The target was an ImmA/IrrE family metallo-endopeptidase from Actinomycetes.

Target sequence: MSNIFEGQTVAEIRRRARNDADATATVYWQDGRVPVDPVRIARDMGIQVFSAQLGDDVYGMINGTDSGVEIYVDQDNPEVRQRFTIAHEIGHFVANASSLDGEVNFVERRSDSGAGTSDEIHANEFAASLLMPEQQVRVAHEGSRDVFRLAQMFDVSVPAMRWRLRHLELPAS

Starting minibinder: QFFFFFSKDLSPELLMSILKILKNPMKRLRRYGENNSDSRLKRLFRKAKKIYEKVEEFLERYEKKQ

Modelled complex:
């Protein structure tokens, strides 16, 4: 089966991810509150979310089964990591809408960065855009440039918020 | 409430993205709701389907008007 991102540049893949996240929030997170709740979004999409012991190497996974779609997240990770992982897996689910058999199976390993693959680029950009929506980050940033307060407000890691501010060209601290 | 579209000026690009992100949930919710007779999944499918059809109609009229 051909890669669903075949022929696309990194910039094009990231734009798809941002558009997908905006669409997802428009449909499934209509009250616009922060922090965004990725578990509630997943459940409204019909996805089951479980926390479990996945071992030291696995952050999370998404599997399509006969009974539905399931996301597993490693319960020993910090909650900000668990939230990002869940949003990341939703990104995989959304991206794979055109699959012939509709299957979606991804495993997120600590030992596997995956940063170079189109699927992982899309899922990471999707997760960041979903959890840290641009307009709400810009509004919050007008009130405070303190990256620690912004990360706390959006319930994400400080490195994730710092990356988001750089990407949005907003000064930090 | 999923129909706040009435108060927004939605771009064609966003509307297309909404149709795209609804495809996978709709396919799976329909299949699993029918196979398992799960009323919760059937309700979620009907909601997703209604959104999809309204966005599709709006996009078609928008494109023809252009």
């Amino acid at each position: 089966m051909s890669n669903i991102f075949e022929g696309q540049t990194v910039a094009e893949i990231r734009r798809r991810a941002r558009n997908d996240a905006d669409a997802t929030a428009t449909v499934y997170w209509q009250d616009g509150r922060v922090p965004v709740d990725p578990v509630r979004i997943a459940r409204d999409m019909g996805i089951q979310v479980f926390s479990a012991q996945l071992g030291d190497d696995v952050y999370g996974m998404i599997n399509g089964t006969d009974s539905g779609v399931e996301i597993y997240v490693d319960q020993d990770n910090p909650e900000v990591r668990q939230r990002f992982t869940i949003a990341h897996e939703i990104g995989h689910f959304v991206a794979n809408a055109s699959s012939l058999d509709g299957e979606v199976n991804f495993v997120e390993r600590r030992s596997d960065s995956g940063a170079g693959t189109s699927d992982e680029i899309h899922a990471n950009e999707f997760a960041a855009s979903l959890l840290m929506p641009e307009q709400q980050v810009r509004v919050a940033h007008e009130g405070s440039r303190d990256v620690f307060r912004l990360a706390q407000m959006f319930d994400v890691s400080v490195p994730a918020m710092r990356w988001r501010l750089r990407h949005l060209e907003l000064p930090a601290s | 409430q999923f129909f706040f579209f009435f108060s927004k000026d939605l771009s064609p690009e966003l509307l297309m993205s909404i149709l795209k992100i609804l495809k996978n949930p709709m396919k799976r919710l329909r299949r699993y709701g029918e196979n398992n007779s799960d009323s919760r999944l059937k309700r979620l499918f009907r909601k997703a389907k209604k959104i999809y059809e309204k966005v599709e109609e709006f996009l078609e009229r928008y494109e023809k008007k252009q």

All structures and binding outcomes here were predicted computationally, not measured.

The first mutant put leucine in place of the binder's Ile21, which lay against target Asp20, Ala23, Val27, Tyr28 and Val94. It was predicted to bind far more loosely than the starting design, which remained the template for further edits. No reliable pose emerged. Leucine branches farther from the backbone, and perhaps fitted poorly in this arrangement of the helix.

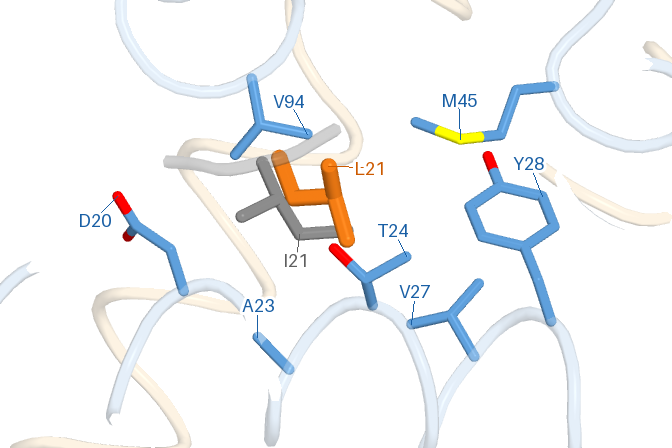
Leucine in place of Ile21 near target Ala23, Val27, Tyr28 and Val94, with the old side chain gray, the new one orange and target residues blue. In every panel, a dashed line is a polar contact in that particular model; a bond that most other predictions lack is treated as absent in the text.

Next came valine in place of binder Leu22, which touched target Tyr28, and threonine in place of Tyr32, which rested on target Ser67 and Gly68. Modelled binding fell far short of the template's, and the pose was uncertain. Both edits shortened side chains, so either may have lost its reach.

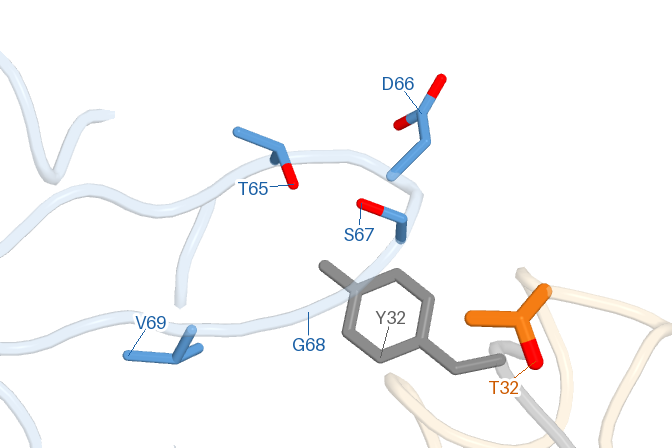
Threonine in place of Tyr32, beside target Ser67 and Gly68.

Alanine in place of binder Ser17, a neighbour of target Asn19, was paired with lysine in place of Arg28, which touched target Val69 and Phe93 and hydrogen-bonded to the Gly102 backbone. The predicted outcome was essentially no change, and the template stayed. Alanine only grazed the target, while lysine kept the packing without the hydrogen bond, suggesting that this bond was dispensable.

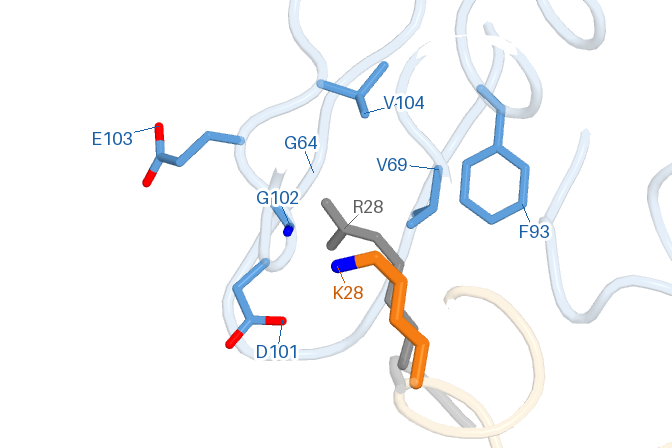
Lysine in place of Arg28, near target Val69, Phe93 and Gly102.

Another mutant combined tyrosine in place of binder Phe5, which had no lasting target contact, with methionine in place of Ile21, on the largely nonpolar patch around target Val27 and Val94. Put simply, the pair was expected to make the binder stick less tightly. Its placement was unresolved. Methionine's flexibility may have been a cost, but the two edits could not be separated.

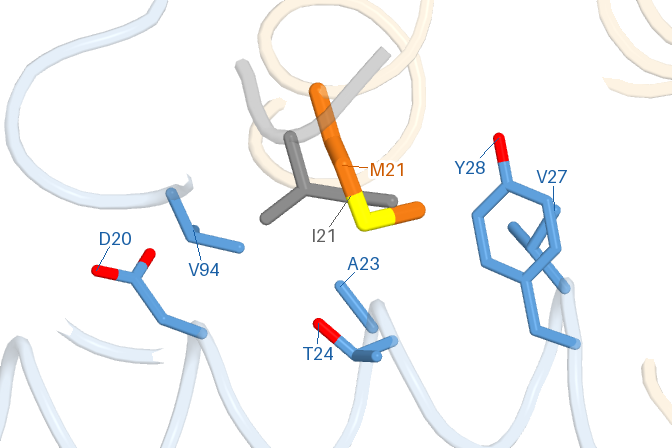
Methionine in place of Ile21, among target Ala23, Val27, Tyr28 and Val94.

In the binder's first helix, tryptophan went in place of Phe2, which brushed target Gln30, and leucine in place of Phe5, which made no regular contact. With these edits, computed binding fell and no dependable pose was found. Such sparse original contacts did not explain the loss.

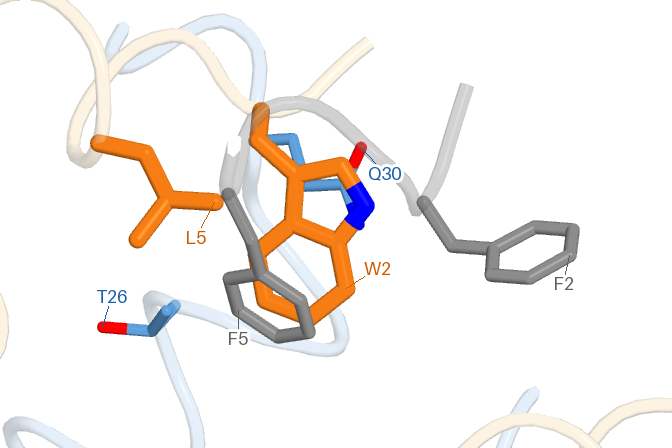
Tryptophan in place of Phe2 and leucine in place of Phe5, laid onto the template's pose near target Thr26 and Gln30.

Aspartate was then tried in place of binder Asn24, which sat against target Phe93 and Ala97. According to the prediction, this made the binder worse at holding the target. The pose was uncertain, but the edit kept the shape and added a negative charge, which was plausibly costly beside nonpolar groups.

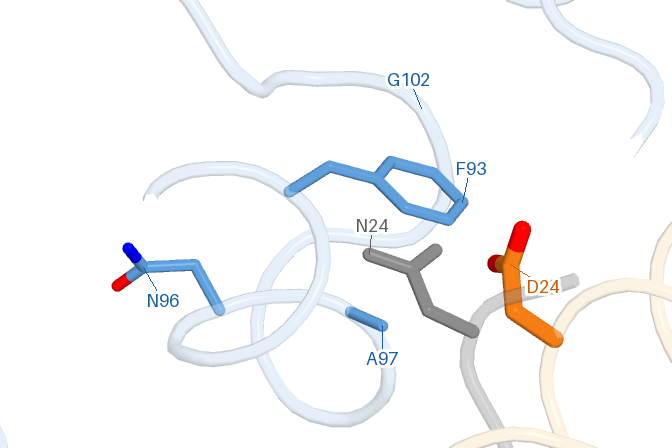
Aspartate in place of Asn24, near target Phe93 and Ala97.

Tryptophan in place of binder Glu13 changed a residue that formed a salt bridge with target Arg15. The model ranked this mutant as far looser than the template and could not settle on a pose. An uncharged ring cannot make that bridge, and its bulk may have added to the cost.

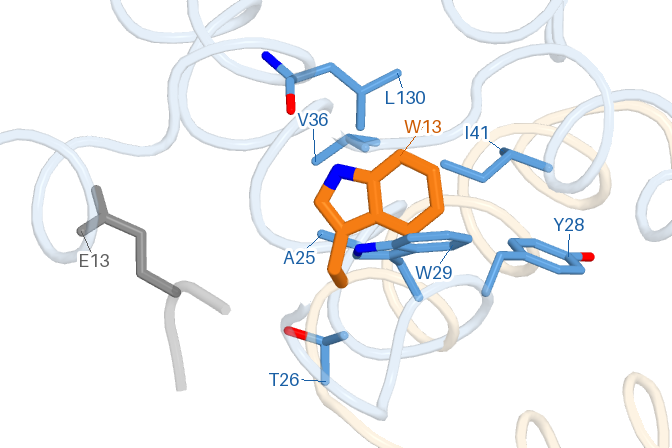
Tryptophan in place of Glu13, laid onto the template's pose, with target residues including Thr26, Tyr28 and Trp29.

Threonine went in place of binder Leu29, which only skimmed target Met45 and Gly46. Predicted binding greatly underperformed the template's, with no trustworthy pose. Those light contacts hardly explained it. Threonine suits helices less well than leucine, so the binder's own fold may have suffered.

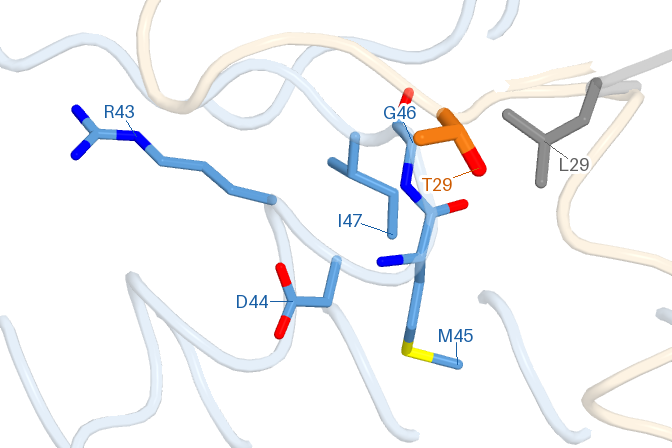
Threonine in place of Leu29, laid onto the template's pose near target Met45 and Gly46.

The next edit was arginine in place of binder Leu14, which nestled against target Asp22 and Ala23. The computed outcome was a large loss, and the binder had no clear placement. Despite the nearby acid, this spot probably needed compact nonpolar packing more than a long, charged side chain.

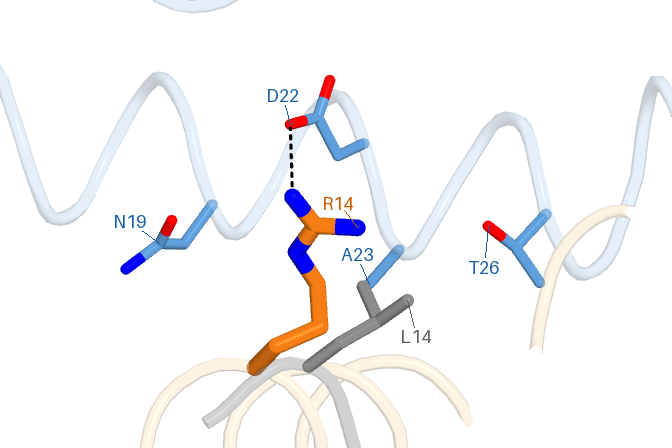
Arginine in place of Leu14, beside target Asp22 and Ala23.

Methionine in place of binder Tyr32 altered the contact with target Ser67 and Gly68. This was predicted to make the binder stick less tightly, and no firm pose resulted. Glycine leaves backbone exposed, which tyrosine's flat ring may have covered better than a flexible chain could.

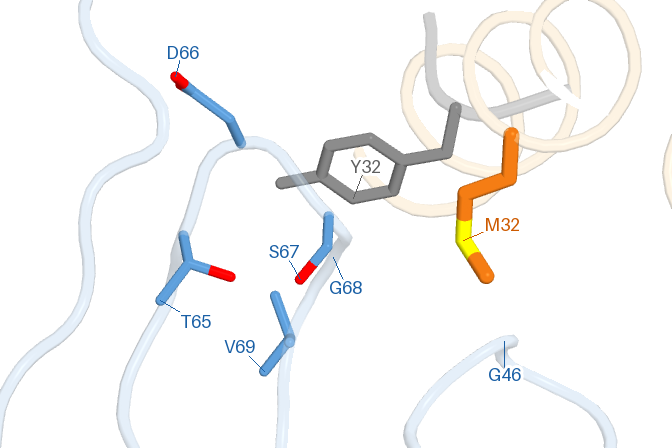
Methionine in place of Tyr32, next to target Ser67 and Gly68.

Glutamine in place of binder Pro25, which touched target Met45 and Phe93, came together with histidine in place of Arg40, which had no consistent contact. With both in place, modelled binding rose, and this mutant became the template. Gln25 kept proline's contacts and hydrogen-bonded to target Tyr28 and the Met45 backbone, while His40 merely brushed target Arg43. Elsewhere, binder Ser17 gained a hydrogen bond to target Asn19, but binder Lys20 lost its salt bridge to target Asp20, and binder Ile21 left target Tyr28. Glutamine's bonds were a plausible cause, though neither edit was tested alone.

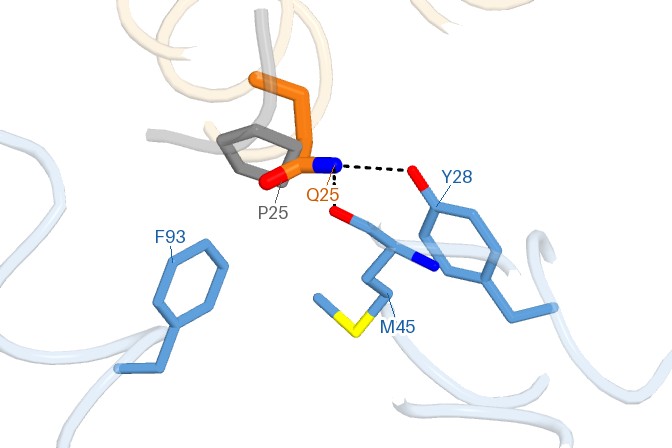
Glutamine in place of Pro25, with target Tyr28, Met45 and Phe93.

On this template, arginine went in place of binder Lys27, which had no stable contact, and phenylalanine in place of Leu44, which rested on target Asp44. According to the prediction, the binder became far worse at holding the target. Arg27 stayed unengaged, Phe44 also reached target Gly46, and new hydrogen bonds appeared to target Gln30 and Ala97. These added contacts did not account for the decline.

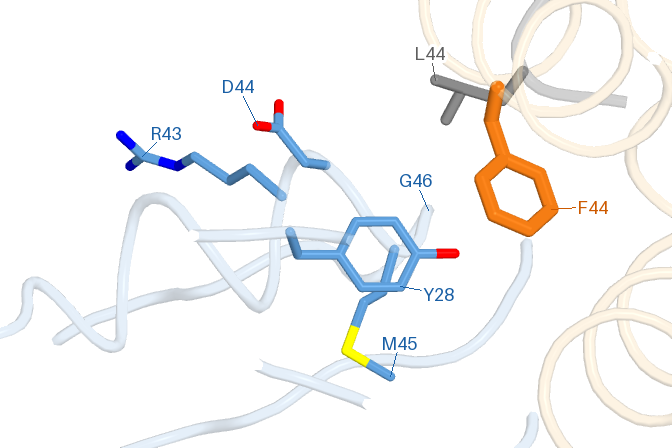
Phenylalanine in place of Leu44, near target Asp44 and Gly46.

Tryptophan was next put in place of binder Gln25, the hydrogen-bonding partner of target Tyr28 and the Met45 backbone. The mutant was predicted to be far looser than the template, and its pose was undetermined. The large ring probably crowded the site and could not reproduce the amide's bonds.

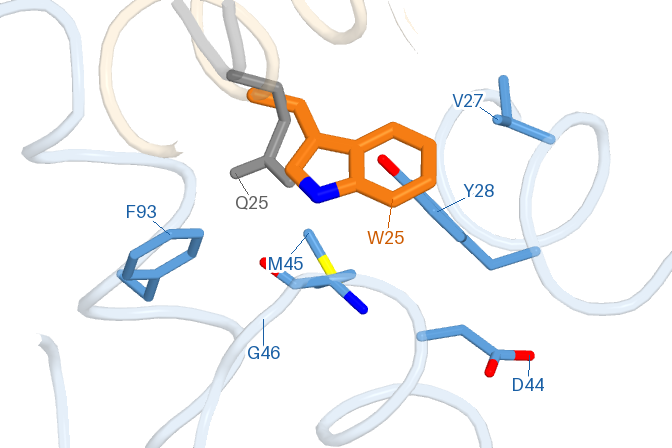
Tryptophan in place of Gln25, laid onto the template's pose among target Tyr28, Met45 and Phe93.

Arginine in place of binder Ile18, which touched target Ala23, Thr26 and Val27, accompanied tryptophan in place of Tyr32, which now lay along target Asp66 to Val69. Computed binding lagged far behind the template's, without a credible pose. A charge on a mostly nonpolar patch, an oversized ring, or both could have been responsible.

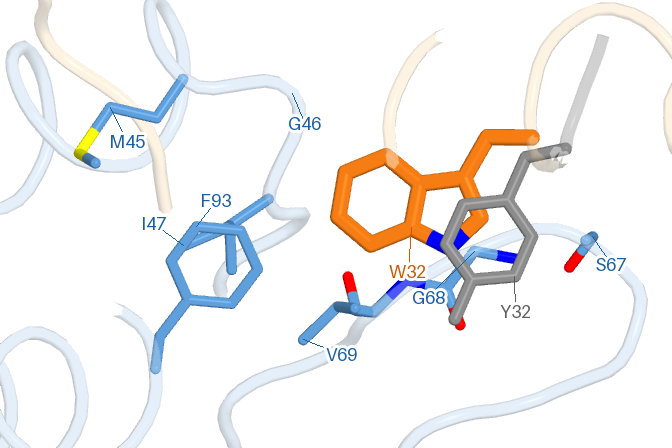
Tryptophan in place of Tyr32, laid onto the template's pose near target Ser67, Gly68 and Val69.

Leucine in place of binder Ile21 was then revisited, with the isoleucine now touching target Ala23 and Val94. The predicted outcome was an improvement, and the mutant became the template. Leucine kept those contacts and reached target Val27 as well. The same edit had fared badly in the starting design, so Gln25 and His40 had presumably changed how the helix sat, and with it which shape fitted.

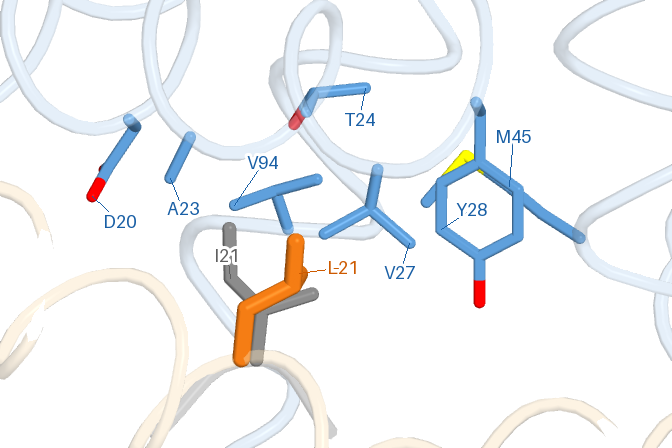
Leucine in place of Ile21, with target Ala23, Val27 and Val94.

Methionine went in place of binder Gln25, which hydrogen-bonded to target Tyr28 and the Met45 backbone and touched Phe93. Put simply, the model had this binder sticking far less tightly, and glutamine was kept. Methionine packed against target Met45 and Phe93 but made neither hydrogen bond. The pose shifted, and binder Leu22 came off target Val27. Since the two side chains are similar in size, the amide's bonds likely helped to position the helix.

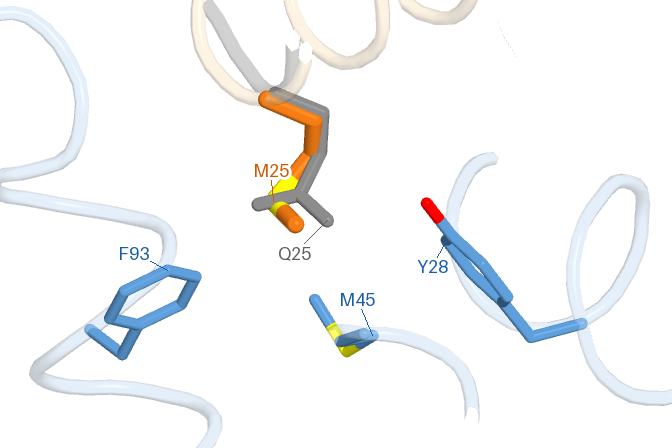
Methionine in place of Gln25, near target Tyr28, Met45 and Phe93.

Tyrosine was tried in place of binder Arg28, which by then touched target Phe93 and Ala97 and hydrogen-bonded to the backbone of Phe93 and Asn96. With this edit, predicted binding rose, and it was carried forward. The ring lay against target Gly46, Gly68, Val69 and Phe93, with hydrogen bonds to the Gly46 and Val69 backbone. Binder Asn36 also gained a bond to the target Asp66 backbone, although a few packing contacts elsewhere lapsed. A rigid ring with a polar tip probably suited this glycine-lined site better than flexible arginine or lysine.

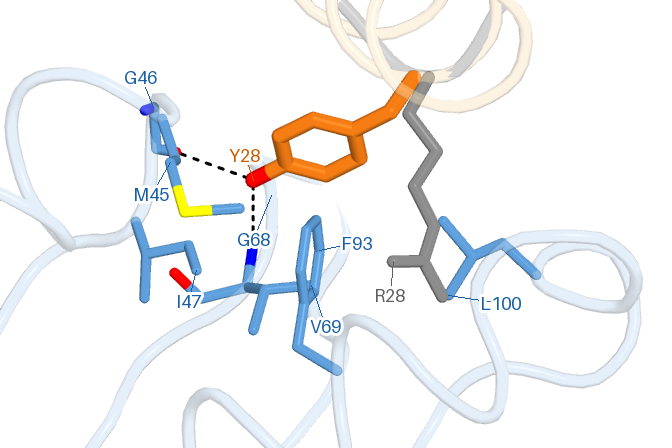
Tyrosine in place of Arg28, among target Gly46, Gly68, Val69 and Phe93.

The best design thus carried Leu21, Gln25, Tyr28 and His40. It was predicted to bind far better than the starting design, with a confidently modelled interface.

Final sequence: QFFFFFSKDLSPELLMSILKLLKNQMKYLRRYGENNSDSHLKRLFRKAKKIYEKVEEFLERYEKKQ

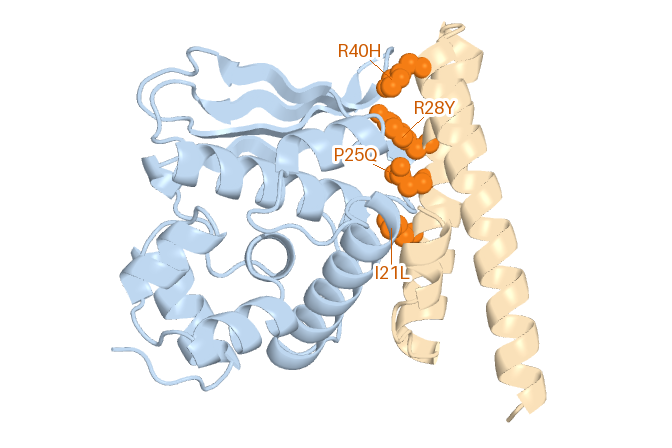
The final complex, with the target pale blue, the binder pale orange and side chains that differ from the start as orange spheres.

The predictions favored an interface carried mainly by the binder's second helix. At one end, binder Glu13 supplied an acid for target Arg15. Nonpolar side chains at binder positions 14, 18, 21 and 22 covered the surface around target Ala23, Thr26, Val27 and Val94, with leucine preferred at 21 only once Gln25 and His40 were present. Farther along, the models favored a neutral residue at 24, glutamine at 25 for hydrogen bonds to target Tyr28 and Met45, and tyrosines at 28 and 32 against the exposed backbone around target Gly46 and Gly68.

They disfavored tryptophan at binder position 13, arginine at 14, aspartate at 24, methionine or tryptophan at 25, threonine at 29 and methionine at 32. Arginine at 18, valine at 22, threonine or tryptophan at 32 and phenylalanine at 44 were also suspect, though each was tried only alongside another edit.